The target is a MoaD/ThiS family protein from Sphingomonas.

Target sequence: MERVTSAFEYEGLQMNVRFYGRLADLLGEQMKLDMADCSIGQLRAAIADRHPLARAEILSQRVRACVHDVIAGEDHLVGAGGTVEFFPPVSGG

Starting binder sequence: NAFIIRVRDPKRNIDEIFRVRPDASEAPAEYAELVRKLRAPIRWLRMAKEAGEEEDVESARGMVRQAAREFAEEEDVEIELEEAEEVPQ

A model of the two together, with the target as the first chain:
Amino acid sequence: MERVTSAFEYEGLQMNVRFYGRLADLLGEQMKLDMADCSIGQLRAAIADRHPLARAEILSQRVRACVHDVIAGEDHLVGAGGTVEFFPPVSGG
Amino acid sequence: NAFIIRVRDPKRNIDEIFRVRPDASEAPAEYAELVRKLRAPIRWLRMAKEAGEEEDVESARGMVRQAAREFAEEEDVEIELEEAEEVPQ
Repeated sequence: MERVTSAFEYEGLQMNVRFYGRLADLLGEQMKLDMADCSIGQLRAAIADRHPLARAEILSQRVRACVHDVIAGEDHLVGAGGTVEFFPPVSGG
Repeated sequence: NAFIIRVRDPKRNIDEIFRVRPDASEAPAEYAELVRKLRAPIRWLRMAKEAGEEEDVESARGMVRQAAREFAEEEDVEIELEEAEEVPQ
């Protein structure tokens, strides 16, 4: 059952991802991914695999993930239908 | 947390001051796009402060300034920002 939840008669298990700042320039302001429950780290990897030009940025530890108005660590689990926001570092270059 | 924002352009007689909070704003409707761009980093600032994440606090402040700067350039106005501490509402 949980092995491939996206195949269970509800194929619309989507994760909603929002990007801000320079991340939005690379990835767009919003992205929807057909993913089962995953960690933030797994989510970053999936985004990087789909968007190689943004790989270095999305995998950077300086890019913060937030879930339900809480800063989320790499092991934080996010379910289908959830929303994850990524915030880039904003410091002088 | 909130930011007090002053938008100025003497040539067009613009001199307006308003607040943007994580979940509310007191801005005139013509600044809806600015408010939209500021809401997320102001929310992040609150999250970072609550978590005690000082690096994120500085980044969120930077993002607020960057969003304001971009709006100022697009609209050809001057924008001043002041971070304000809020009593819970």

Every structure and outcome here comes from computer prediction, not from the laboratory.

Problem: What does R46L/A51L, in the binder's first helix, do to the starting design?

Solution: It is expected to hurt badly, and no reliable complex is predicted. Leucine cannot keep Arg46's salt bridge to target Asp69, and it adds bulk where Ala51 grazes target Ile71. Either change could be responsible, so the start remains the working design.

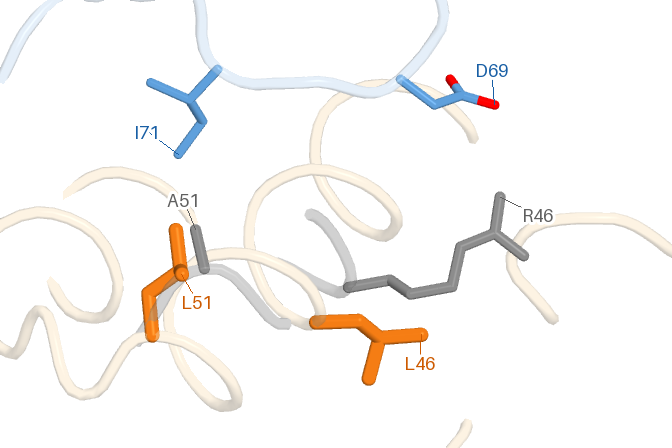
R46L and A51L near target Asp69 and Ile71, with old side chains gray, new ones orange and target residues blue. In every panel, a dashed line is a polar contact in that particular model; the text goes by what most predictions agree on, which may be fewer bonds.

Problem: How does E26R/R43K/W44F/D56E fare?

Solution: A large drop in affinity is expected, with no dependable pose. Arg43 pairs with target Asp69 and Glu85, Trp44 lies against target Arg64 and Phe87, and Asp56 pairs with Arg64; loop residue Glu26 has no lasting contact. The interface changes preserve charge or aromatic character but alter shape, and none can be singled out.

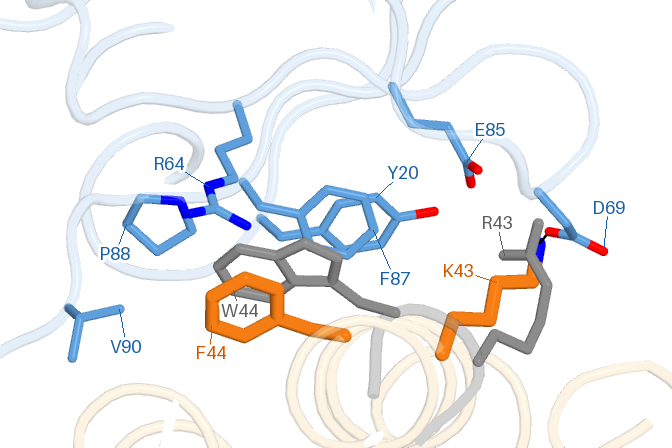
W44F and R43K with target Arg64, Asp69, Glu85 and Phe87.

Problem: A48K/G62D puts a charge in each binder helix. What follows?

Solution: This candidate is expected to hurt greatly, leaving the pose uncertain. Ala48 and Gly62 only brush target Ile71 and Val90, respectively, so larger, charged groups may fit poorly beside these nonpolar residues.

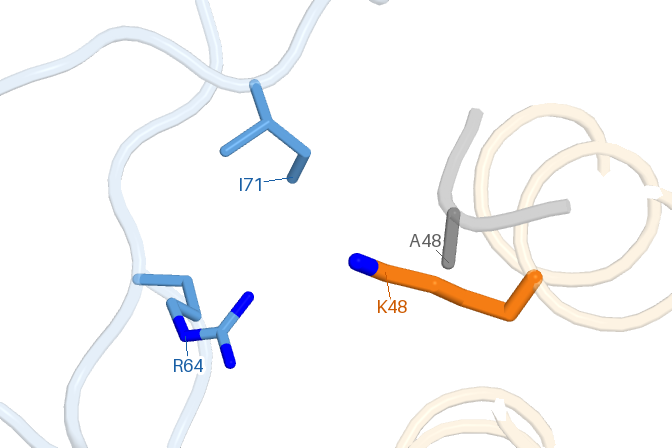
A48K beside target Arg64 and Ile71.

Problem: What about E53W/D56I, in a binder loop and the second helix?

Solution: Affinity is expected to fall sharply, and no convincing complex emerges. Glu53 and Asp56 both rest against target Ile71. Hydrophobic replacements might suit that neighbor, but isoleucine gives up Asp56's salt bridge to target Arg64, a possible cause.

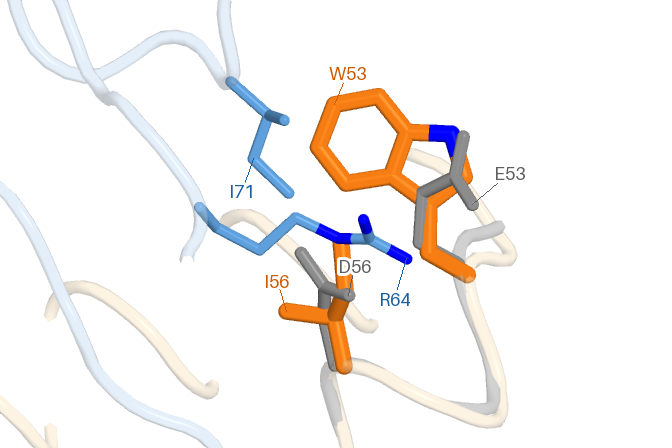
D56I and E53W overlaid on the earlier pose, with target Arg64 and Ile71.

Problem: How does Y31F/W44F, in a loop and the first helix, compare?

Solution: It is expected to enhance affinity greatly and becomes the working design. Phe44 keeps tryptophan's contacts with target Arg64 and Phe87 and adds Cys66 and Ile71, suggesting that the smaller ring seats better. Binder Ser59 gains a hydrogen bond to the target's Pro88 backbone, while binder Arg36, Glu53 and Met63 lose touch with target Glu29, Ile71 and Tyr20, respectively. Position 31 makes no stable contact, though Y31F may still contribute. Evidently W44F alone does not account for its earlier candidate's result.

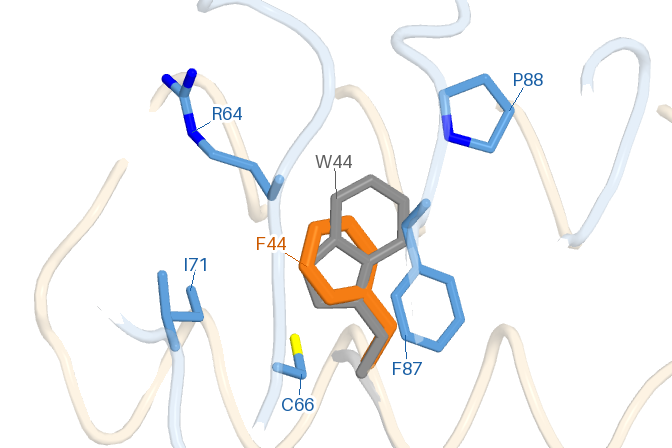
W44F among target Arg64, Cys66, Ile71 and Phe87.

Problem: What is the effect of F18I/R46L?

Solution: This pair is expected to hurt. Leu46 loses arginine's salt bridge to target Asp69 and gains nothing in return. Position 18, in the binder's second strand, has no consistent target contact either way, but an effect on the fold cannot be excluded.

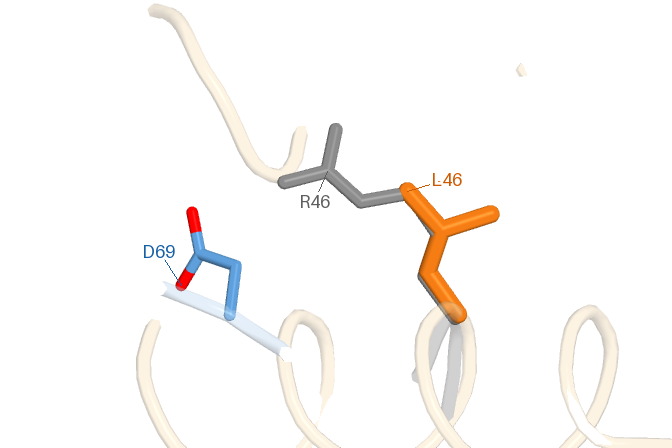
R46L next to target Asp69.

Problem: D56Q/G62W/M63L/R69H alters the second helix. How does it fare?

Solution: Expect a steep loss of affinity, with no trustworthy pose. Glutamine lacks the charge that pairs Asp56 with target Arg64, and leucine reshapes Met63's contact with target Phe87, Pro88 and Val90. Tryptophan may crowd target Val90 and Gly93, which Gly62 skims; Arg69 only grazes Gly93.

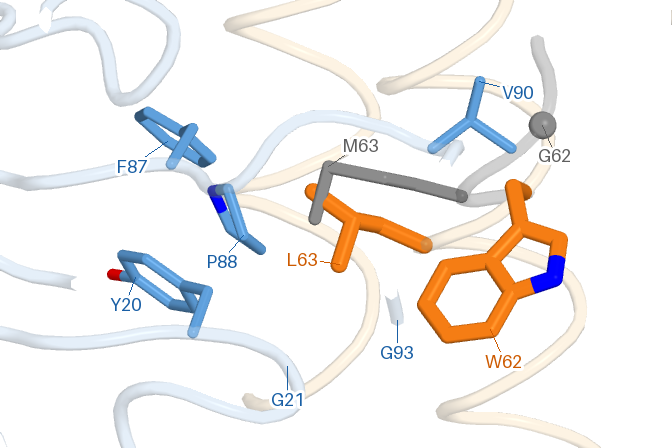
M63L and G62W near target Phe87, Pro88, Val90 and Gly93.

Problem: What does R43K/F44Y/A67I/E73K do across the two helices?

Solution: It is expected to reduce affinity. Lys43 retains the salt bridges to target Asp69 and Glu85. Tyr44 still meets target Cys66, Ile71 and Phe87 but loses Arg64, perhaps because its hydroxyl shifts the ring. Positions 67 and 73 stay off the interface, though indirect effects are possible.

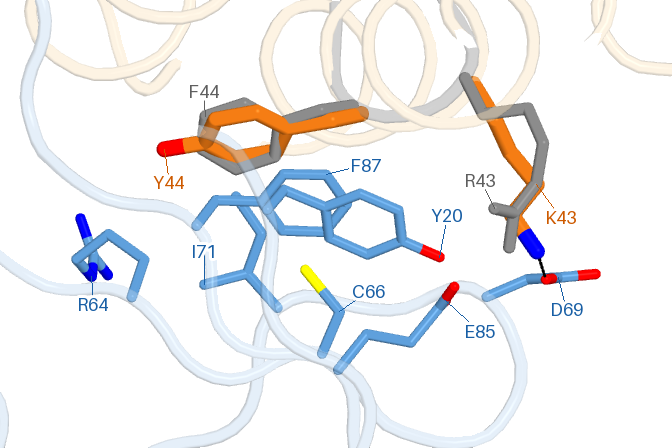
F44Y and R43K with target Arg64, Cys66, Asp69, Ile71, Glu85 and Phe87.

Problem: And R43Y/R69S, with one change in each helix?

Solution: The candidate is expected to hurt severely, and its placement is unresolved. Tyrosine cannot supply Arg43's positive charge to target Asp69 and Glu85. That seems a likelier cause than losing binder Arg69's glancing contact with target Gly93.

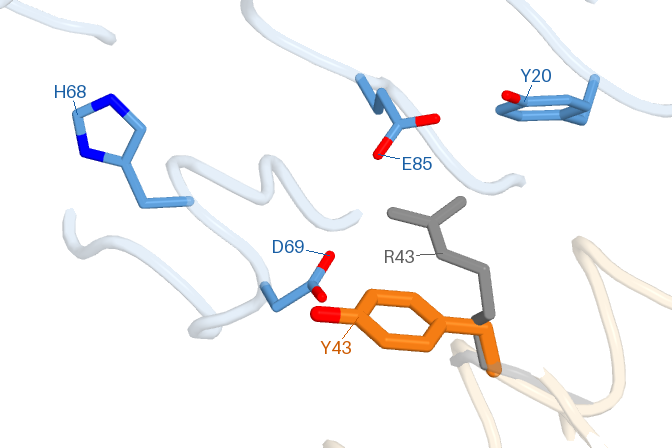
R43Y overlaid on the earlier pose, near target Asp69 and Glu85.

Problem: How does D9N/D15E/A40P/P41A, spanning two strands and the first helix, compare?

Solution: It is expected to help and becomes the working design. Pro40 keeps alanine's contact with target Tyr20 but not Phe87, and Ala41 drops proline's faint touch on Phe87. Strand positions 9 and 15 remain out of contact. Binder Arg36 regains its salt bridge to target Glu29, possibly because moving the proline adjusts the helix, though no change is isolated.

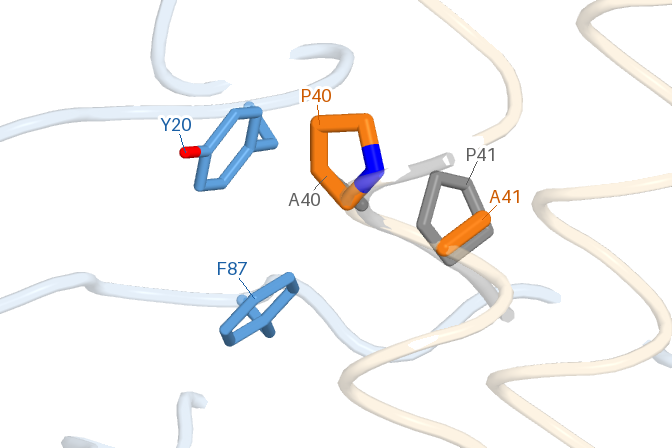
A40P and P41A beside target Tyr20 and Phe87.

Problem: What happens with R36Y/F44V/E58A/S59G?

Solution: Much weaker binding is expected, without a credible pose. Tyrosine forfeits Arg36's pairing with target Glu29, and valine probably underfills Phe44's site. Glycine removes the hydroxyl of Ser59, which hydrogen-bonds to the target backbone at Pro88 and Val90. Glu58 only skirts target Val90 and Gly92.

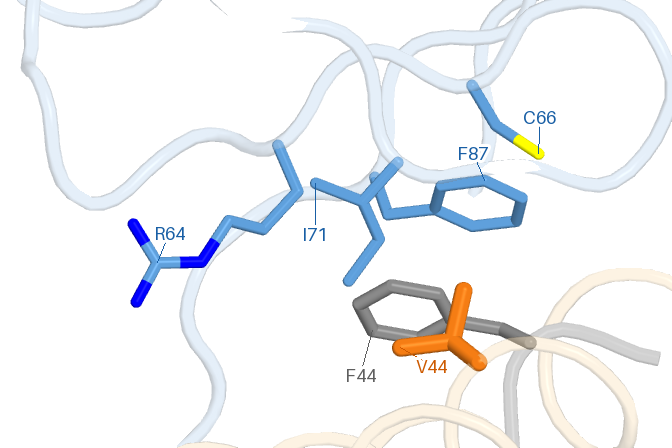
F44V amid target Arg64, Cys66, Ile71 and Phe87.

Problem: What of R43F/F44V/D56S/R65L, also in the helices?

Solution: These changes are expected to hurt substantially, and the binder finds no definite position. They remove Phe44's ring, the charges facing target Asp69, Glu85 and Arg64, and the side chain of Arg65, which hydrogen-bonds to the target's Gly92 backbone. The losses cannot be weighed separately.

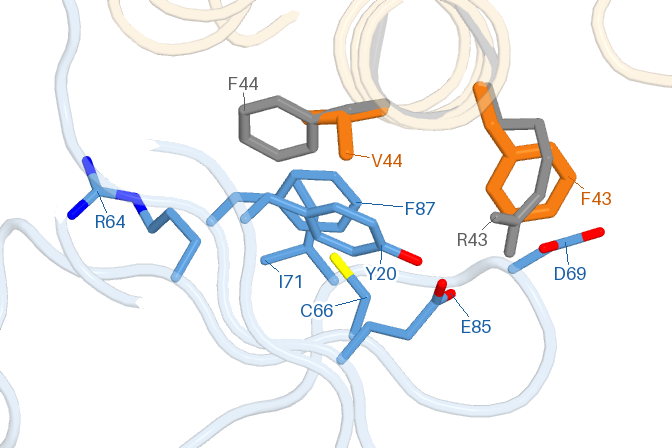
F44V and R43F overlaid on the earlier pose, with target Arg64, Asp69, Glu85 and Phe87.

Problem: A51L/E55L adds a leucine to each helix. What results?

Solution: It is expected to reduce affinity sharply. Leu51 and binder Met47 both gain packing against target Ile71, but Leu55 loses glutamate's light contact with target Arg62 and Arg64. Removing a negative charge near those arginines may outweigh the packing, or Leu51, present in an earlier unfavorable candidate, may itself be a poor fit.

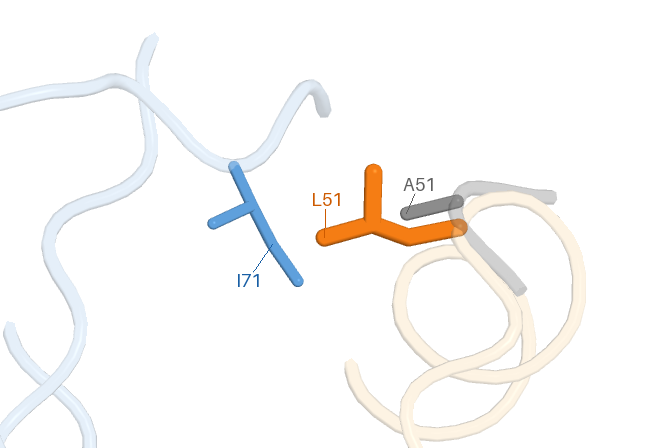
A51L beside target Ile71.

Problem: How does M47W/D56P fare?

Solution: A major loss of affinity is expected, and the pose is unreliable. Flexible Met47 fits against target Cys66, Asp69, Val70 and Phe87, where tryptophan may be too bulky. Proline removes Asp56's pairing with target Arg64 and could distort the second helix.

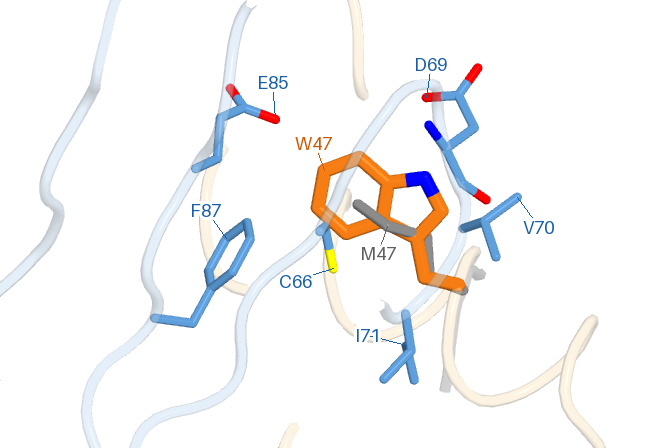
M47W near target Cys66, Asp69, Val70 and Phe87.

Problem: What does P40A/F44R/A48G/M63F do?

Solution: It is expected to hurt considerably, with no settled complex. Arg44 would bring positive charge to a largely nonpolar site beside target Arg64, a plausible cause. The other changes alter Pro40 against target Tyr20, Ala48 near target Ile71, and Met63 against target Phe87 and Val90.

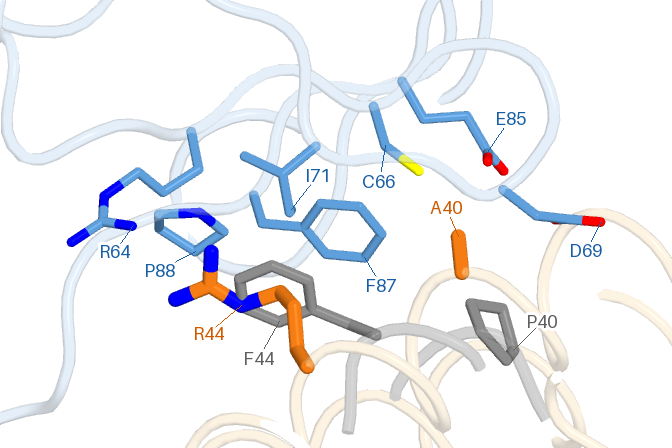
F44R and P40A with target Arg64, Cys66, Ile71 and Phe87.

Problem: What is the effect of R21Q/A24G, at binder loop positions?

Solution: The pair is expected to enhance affinity and becomes the working design. Neither position has a lasting target contact before or after, so the contacts do not explain the gain.

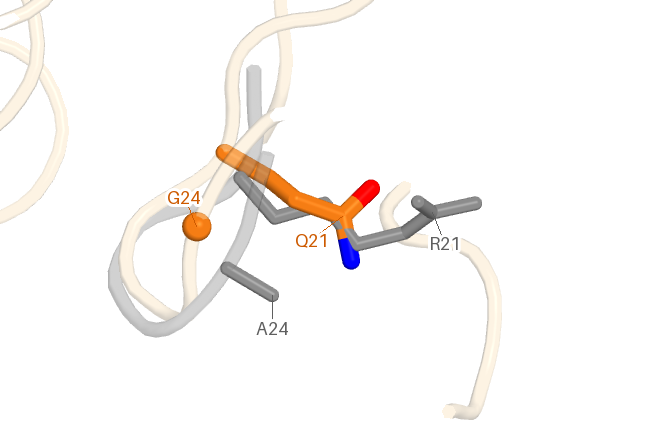
R21Q and A24G, with no target residue close enough to draw.

This candidate is the best overall, with a confidently modelled interface and a large predicted improvement over the start. It carries D9N/D15E/R21Q/A24G/Y31F/A40P/P41A/W44F.

Final binder sequence: NAFIIRVRNPKRNIEEIFRVQPDGSEAPAEFAELVRKLRPAIRFLRMAKEAGEEEDVESARGMVRQAAREFAEEEDVEIELEEAEEVPQ

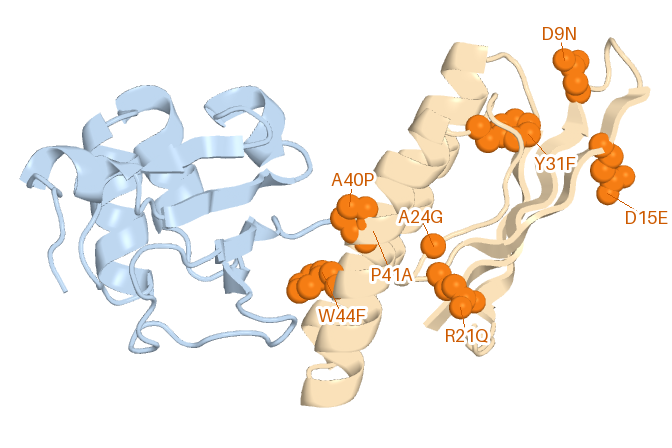
The final complex, with the target pale blue, the binder pale orange and side chains that differ from the start as orange spheres.

The predictions favor a nonpolar center: binder Phe44 against target Arg64, Cys66, Ile71 and Phe87, flanked by flexible Met47 and Met63, with Pro40 on target Tyr20. Around it they favor complementary charges: binder Arg36 for target Glu29, Arg43 for target Asp69 and Glu85, and Glu55 and Asp56 for target Arg64. Binder Ser59 and Arg65 supply hydrogen bonds to the backbone of the target's tail.

Although changes are never tested singly, the predictions argue against removing those charges, placing valine, tyrosine or arginine at binder position 44, or enlarging the small residues at 48, 51 and 62.